Client: The target is a CheW-like domain-containing protein from a SAR324 cluster bacterium.

Its sequence is: MQNSNLVVSVDNNQQASSYQFVSFRVAGELFGVSILDVKEVTPMINITPVYHAPEEVLGYVNIRGEIHLVLDPRLILGLPAKKPDENSRIVIFKPTIAAPMGILVDHMEDVIEVRAHEVEQSGSIQGSSQGDNLNSQMISGICKLEKELLVVLNARNFLRKSSVS

The starting minibinder is: SRRRRARRKVRELIEFLREEGAAEELIERAEEIARLLGDPGTPEERIIEALADQIRRAKSFPEWLAAFPLIAPYLNNAPEEEIERLREAIA

Backbone model:
Amino acid sequence: MQNSNLVVSVDNNQQASSYQFVSFRVAGELFGVSILDVKEVTPMINITPVYHAPEEVLGYVNIRGEIHLVLDPRLILGLPAKKPDENSRIVIFKPTIAAPMGILVDHMEDVIEVRAHEVEQSGSIQGSSQGDNLNSQMISGICKLEKELLVVLNARNFLRKSSVS
Amino acid sequence: SRRRRARRKVRELIEFLREEGAAEELIERAEEIARLLGDPGTPEERIIEALADQIRRAKSFPEWLAAFPLIAPYLNNAPEEEIERLREAIA
């Protein structure tokens, strides 16, 4: 009989409030998106450029006959540019009603599980000094891990921003 | 048919945009695309020009990102030649 089991059981109703993040690196910084928002992660495949697209758009990839837009998170997040290499991956988000899309990342990391209270929501810091709508709306929160910060991105907000304009 | 599938996706987008309270102009643009896709008499060249116009009018990253869902359903499984014609029309 385990007193630790009983203690865990008392806490477990609140422990169900945890998040799991697919994590990855961009310019050495650690980012994550909810595992519930990730459809798949692909190896580096040929990205077809879209001429005259904004610089944040790398182009598109064809995945099983569907065109998926590939965004450059470096430009969206204000990080230094870098050409992709063999370790690069494309994190494809689960489709909403909007067009299929993903982001190019430098390499994948492990799934990270944190308790919900460990994530500082960016909504609670709304009106942070940035008038930079794309940055403030792409980041949904941060979590202090033992060695570094995990920056949580909100994949679902990519397309909703245009509805305001 | 590719045109029919694309129209279905655009109609789903219209429903999403209405539920989210999107700007009426964006909804009207999506409805125009759906109308063109739904009319079997609409020539391909007219569809290509209408899609290109959606992209050409975007002046910012957010506007471009709003326009792309209007065109992507038509491009799914599109022959490379049609993709190239759209690219040229956008230019």

What site does it cover?

Consultant: A largely hydrophobic patch around target Ile67, Leu69, Ala99 and Leu159, bordered by a loop carrying Tyr51 and His52. The binder's fourth helix lies across the patch, and its fifth reaches that loop. Every structure and outcome here comes from computing and comparing modelled complexes, not from measurement.

Client: The first round is Glu20Leu/Leu75Ile/Asn76Asp. What happens?

Consultant: The variant is predicted to bind more weakly than the start. Originally, binder Glu20 in the first helix forms a salt bridge with target Arg160, binder Leu75 rests on target Ile67, and binder loop residue Asn76 hydrogen-bonds to that isoleucine's backbone. Leucine cannot make the bridge, and aspartate lacks asparagine's side-chain donor. Either could matter, but the variant has no reliable placement and no replacement is isolated.

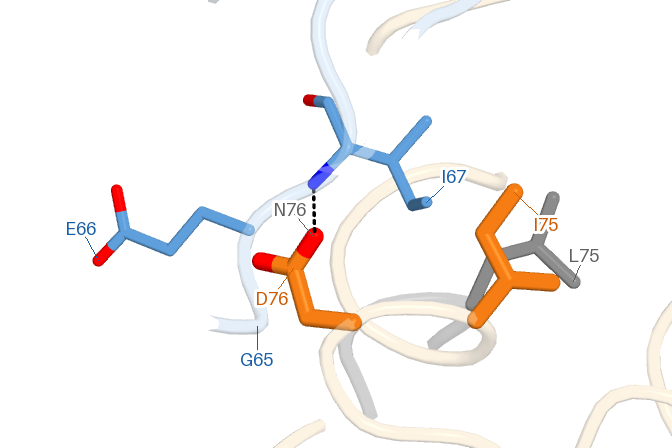
Binder Leu75Ile/Asn76Asp with target Gly65, Glu66 and Ile67, with old side chains gray, new ones orange and target residues blue. Throughout, dashed lines are the polar contacts of just the one model drawn; the text goes by what most predictions agree on, which may be fewer bonds.

Client: What about Leu13Asn, in the first helix?

Consultant: Predicted binding is about the same. Neither leucine nor the polar asparagine keeps a consistent contact with the target, which probably explains the indifference. The start remains the running best.

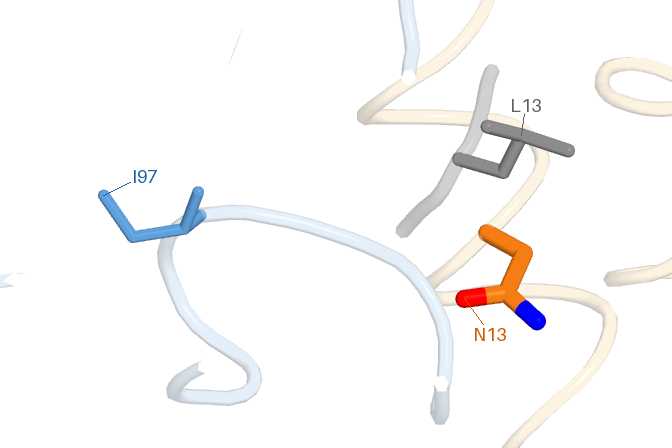
Binder Leu13Asn, shown with target Ile97.

Client: And Asn77Lys, in the loop after the fourth helix?

Consultant: That is predicted to bind more weakly. Binder Asn77 nestles against target Gly65, and their backbones share a hydrogen bond. Lysine could in principle keep a backbone bond, so its long, charged side chain may instead disturb the loop's shape or fit. The new complex is too uncertain to tell.

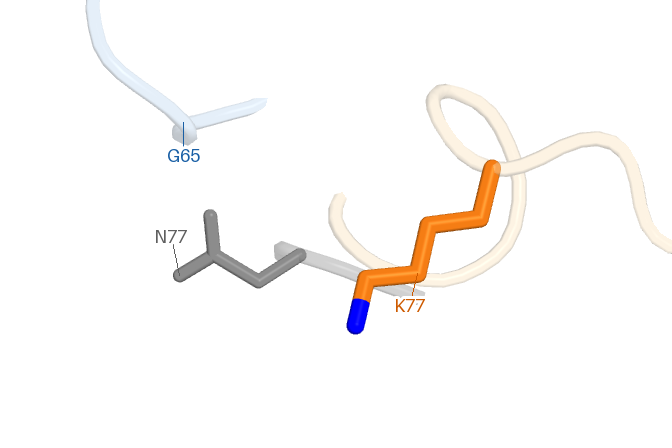
Binder Asn77Lys near target Gly65, with the variant laid onto the earlier design's pose.

Client: How does Ala22Ser fare, in the loop after the first helix?

Consultant: Weaker binding is predicted. Binder Ala22 only grazes target Ser163, and the serine variant has no dependable position on the target. So faint a contact does not explain the cost of adding a hydroxyl.

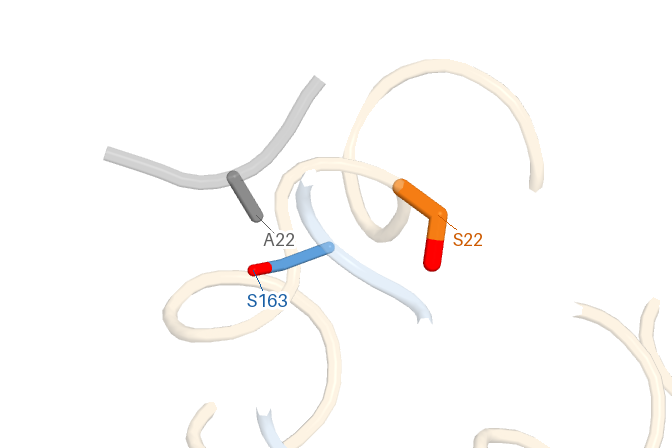
Binder Ala22Ser near target Ser163, superimposed on the earlier design's pose.

Client: What does Asn77Thr do?

Consultant: It is predicted to bind more weakly than the start. The placement is uncertain, so the fate of the backbone bond to target Gly65 is unknown. Since both long lysine and short, branched threonine lose out, asparagine may suit the conformation of this binder loop particularly well.

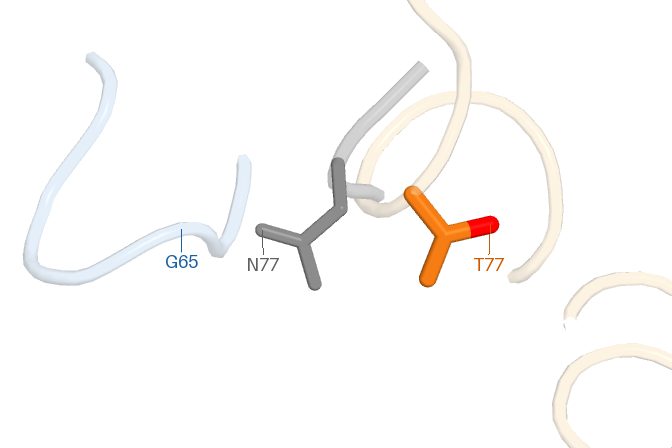
Binder Asn77Thr near target Gly65, overlaid on the earlier design's pose.

Client: What comes of Phe68Tyr/Leu75Lys/Ile83Asn, across the fourth and fifth helices?

Consultant: Together they are predicted to weaken binding, and the start stays the running best. There, binder Phe68 lies against target Ile67, Leu69 and Ala99, binder Leu75 meets target Ile67, and binder Ile83 brushes target Tyr60. Each replacement adds polarity, plausibly a poor match for this oily surface. No trustworthy arrangement emerges, though, and none can be blamed alone.

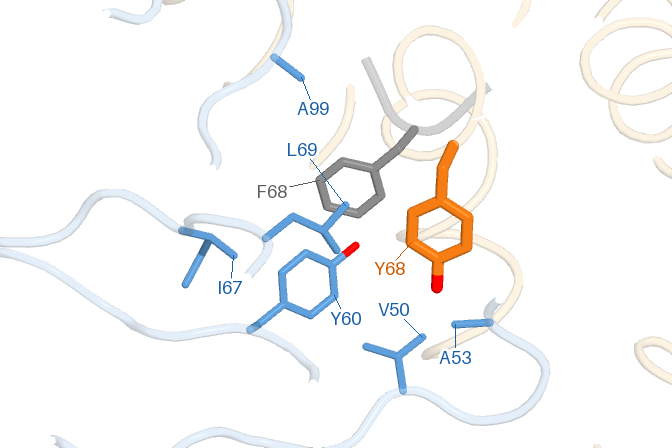
Binder Phe68Tyr among target Val50, Ala53, Tyr60, Ile67, Leu69 and Ala99.

Client: And Ala91Arg, at the binder's C-terminus?

Consultant: This design is predicted to bind more tightly and becomes the running best. Alanine hardly reaches target His52, whereas arginine lies against target Tyr51. Its long chain and flat, positively charged tip are well suited to an aromatic ring, which may account for the gain.

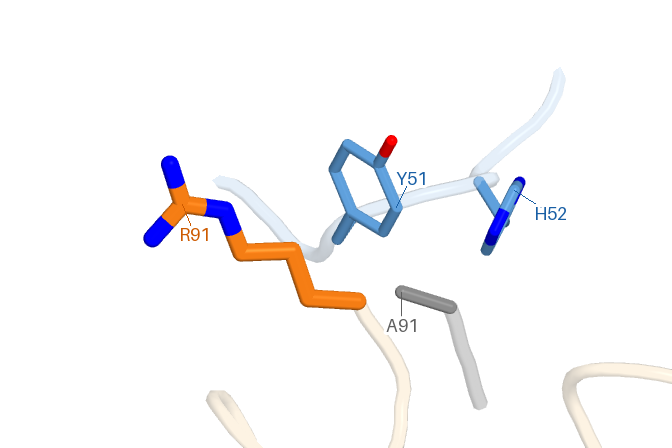
Binder Ala91Arg beside target Tyr51 and His52.

Client: With Arg91 carried forward, what does Leu75Tyr do at the end of the fourth helix?

Consultant: The prediction is weaker binding. Tyrosine, like leucine in the running best, only skims target Ile67. Binder Ile83 gains contact with target Tyr60, but binder Asn77 stops packing against target Gly65. The larger ring may unsettle the neighboring loop while adding little itself.

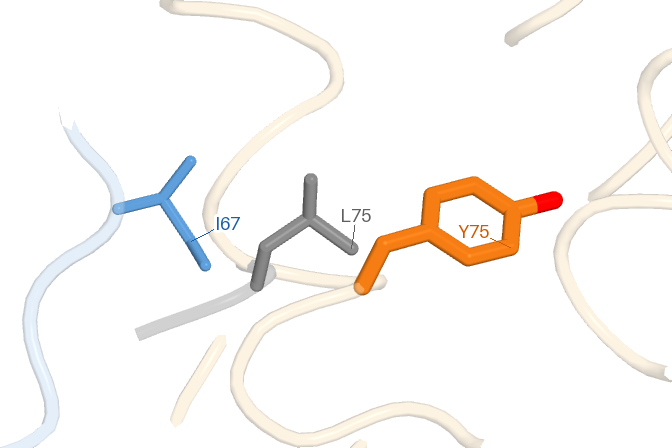
Binder Leu75Tyr beside target Ile67.

Client: How about Ile90His, in the fifth helix?

Consultant: It is predicted to bind about as tightly, so Ile90 stays. Histidine keeps the contact with target Tyr51 and adds target Val50. Binder Phe68 and Arg87 pick up target Tyr60 and Tyr51 respectively, while binder Pro69 loses target Ala99. The rearranged contacts bring no evident net benefit.

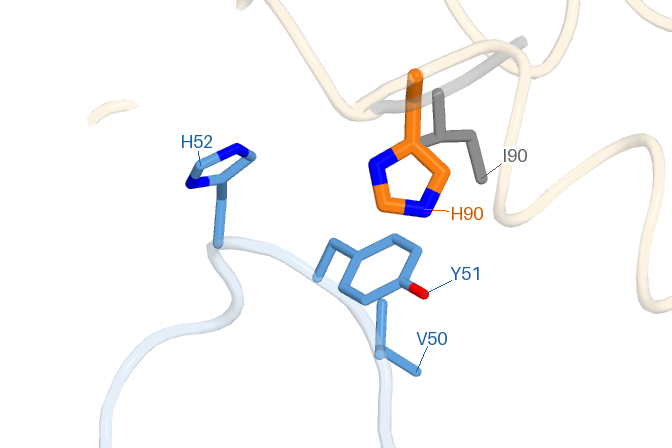
Binder Ile90His with target Val50, Tyr51 and His52.

Client: What happens with Arg91Ser?

Consultant: That variant is predicted to bind far more weakly, and it cannot be placed with confidence. Serine is probably too short to reproduce arginine's packing against target Tyr51, consistent with alanine also trailing arginine here.

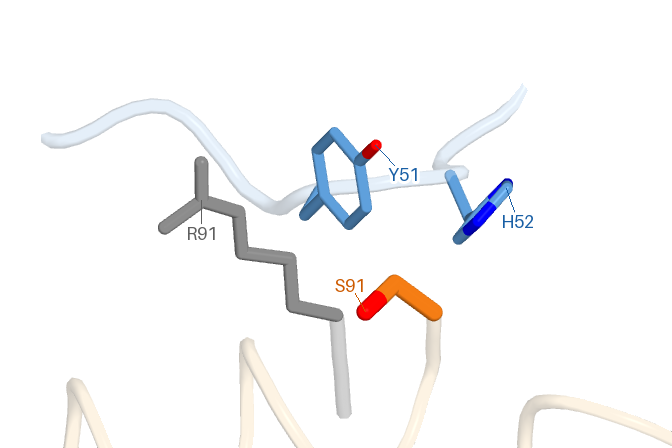
Binder Arg91Ser with target Tyr51 and His52.

Client: And Arg91Ile?

Consultant: It is predicted to bind more weakly than the running best. Isoleucine still rests on target Tyr51, while binder Ile90 shifts from that tyrosine to target His52. Simply touching the ring seems insufficient, so arginine's charge, reach or hydrogen bonding may contribute.

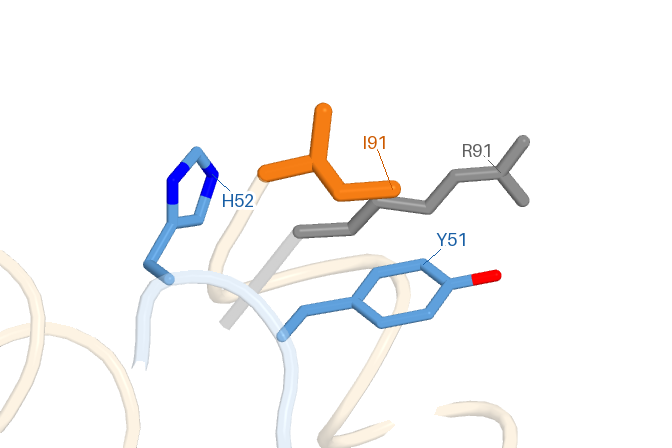
Binder Arg91Ile next to target Tyr51 and His52.

Client: What does the round with Arg91Tyr give?

Consultant: Binding is predicted to be weaker, so Arg91 is kept. Tyrosine contacts both target Tyr51 and His52, and binder Leu75 settles against target Ile67. However, binder Arg87 loses its hydrogen bond to the backbone of target Pro49. The extra packing may not repay the loss of that bond or of arginine's charged tip.

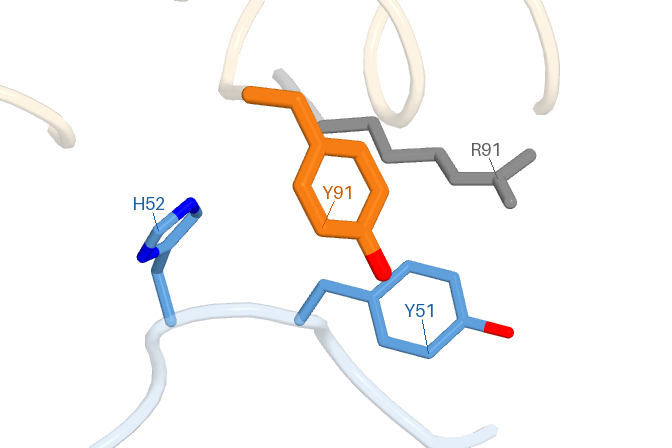
Binder Arg91Tyr alongside target Tyr51 and His52.

Client: What about Pro62Glu/Pro69Phe/Leu70Pro, all in the fourth helix?

Consultant: The combination is predicted to bind more tightly and is the new running best. Binder Pro62 only grazes the target's C-terminal stretch, whereas Glu62 lies against target Lys161, a complementary charge, and hydrogen-bonds to the backbone of target Ser162. Binder Pro69 touches target Ala98 and Ala99, while the larger Phe69 spans target Ala99 and Leu159. Binder position 70 has no lasting contact before or after.

The binder also shifts. Its Trp64 gains packing and a hydrogen bond to the backbone of target His52, and its Leu65 meets target Leu159, although its Phe61 and Phe68 give up some hydrophobic contacts. Better coverage around target Leu159 is a plausible reason, but the replacements' contributions cannot be separated.

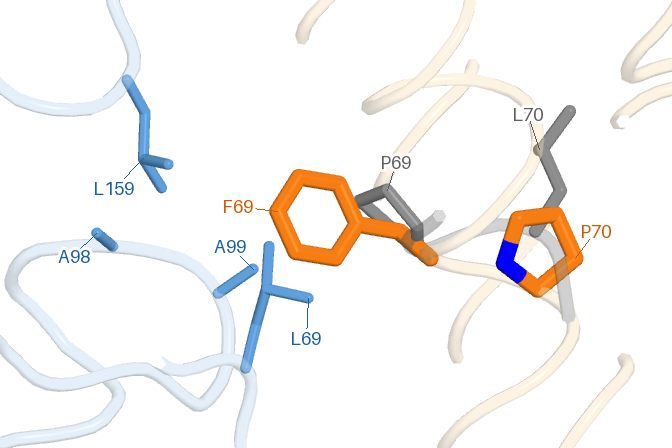
Binder Pro69Phe/Leu70Pro with target Leu69, Ala98, Ala99 and Leu159.

Client: On that background, how does Phe16Tyr/Leu65His/Leu75Tyr fare?

Consultant: It is predicted to bind more weakly and is not kept. Binder position 16, in the first helix, has no stable contact either way. Binder Leu65 sits against target Leu159, whereas the more polar histidine merely brushes target Leu69, Ala99 and Leu159. Binder Phe69 also loses target Leu159, though binder Phe61 gains it and binder Tyr75 now rests on target Tyr60 and Ile67. Looser central packing may outweigh those gains, but Leu75Tyr was also unfavorable alone, so histidine cannot take all the blame.

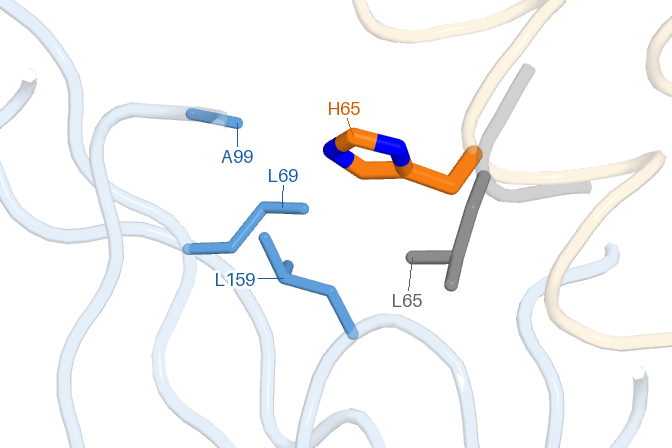
Binder Leu65His facing target Leu69, Ala99 and Leu159.

Client: And Pro73Leu, in the fourth helix?

Consultant: This one is predicted to bind far more tightly, making it the running best. Proline has no persistent target contact, while leucine reaches target Pro100. Binder Phe69 adds target Met101, and binder Glu20 gains a salt bridge with target Arg156. Leucine probably extends the hydrophobic face, and restoring the backbone NH that proline lacks may also steady the helix.

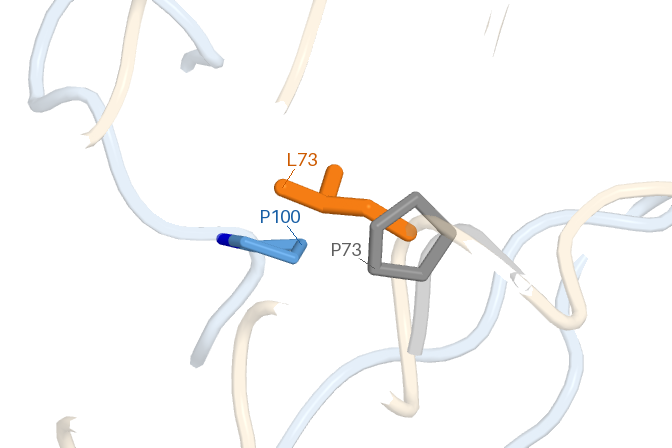
Binder Pro73Leu beside target Pro100.

Client: What does Ile83Lys do in the fifth helix?

Consultant: Far weaker binding is predicted, so Ile83 stays. Isoleucine lightly touches target Tyr60, Asn62 and Ile67, while lysine holds no steady contact. Binder Phe69 loses target Met101 and binder Arg87 loses target Thr48, although binder Phe68 gains target Tyr60. Isoleucine may support the surrounding packing in a way a flexible, charged side chain cannot.

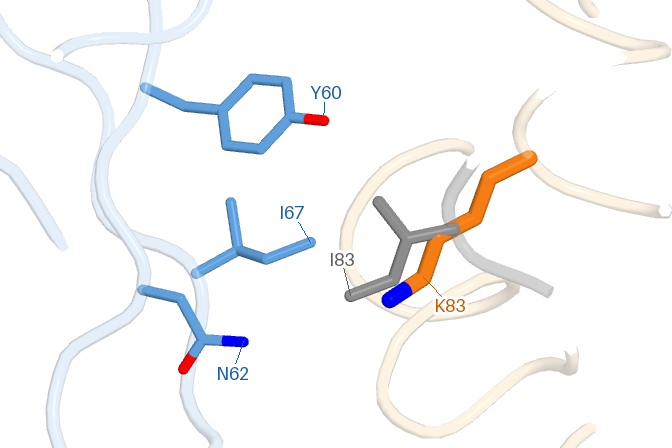
Binder Ile83Lys with target Tyr60, Asn62 and Ile67.

Client: Which design is best overall?

Consultant: The one carrying Pro62Glu/Pro69Phe/Leu70Pro/Pro73Leu/Ala91Arg. It is predicted to bind far more tightly than the start, with a confidently modelled interface.

Its sequence is: SRRRRARRKVRELIEFLREEGAAEELIERAEEIARLLGDPGTPEERIIEALADQIRRAKSFEEWLAAFFPIALYLNNAPEEEIERLREAIR

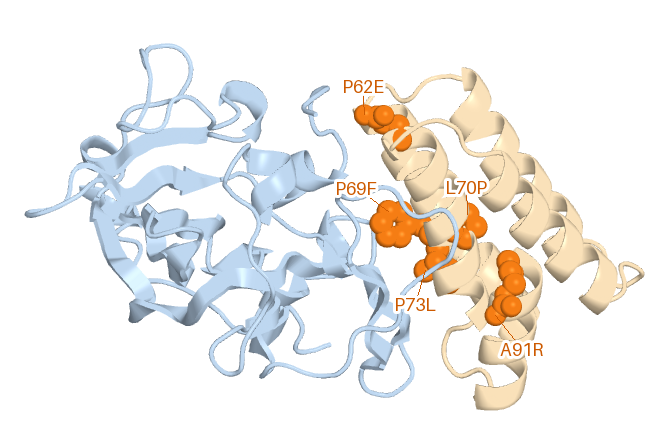
The whole final complex, with the target pale blue, the binder pale orange and side chains that differ from the start as orange spheres.

Client: So what does this target want from a binder?

Consultant: The predictions favor a broad hydrophobic face on the fourth helix. Aromatic binder residues Phe61, Trp64, Phe68 and Phe69 cover the target from Val50 and Pro54 across Leu69 to Met101, while binder Leu65 and Leu73 meet target Leu159 and Pro100. In the final model, binder Phe16 adds packing around target Ile97.

At the rim, they favor arginine at binder position 91, packing and hydrogen-bonding with target Tyr51, and retain the acidic binder Glu20 opposite target Arg156 and Arg160. Binder Asn76, Asn77 and Arg87 hydrogen-bond to the target's backbone. Single replacements best support binder Leu73, Asn77, Ile83 and Arg91, while the aromatic positions rest on contacts or grouped changes.

On the binder, the predictions disfavor lysine at 83, lysine or threonine at 77, tyrosine at 75, serine at 22, and alanine, serine, isoleucine or tyrosine at 91. More tentatively, they argue against adding polarity at 65 and 68, in the middle of the hydrophobic face.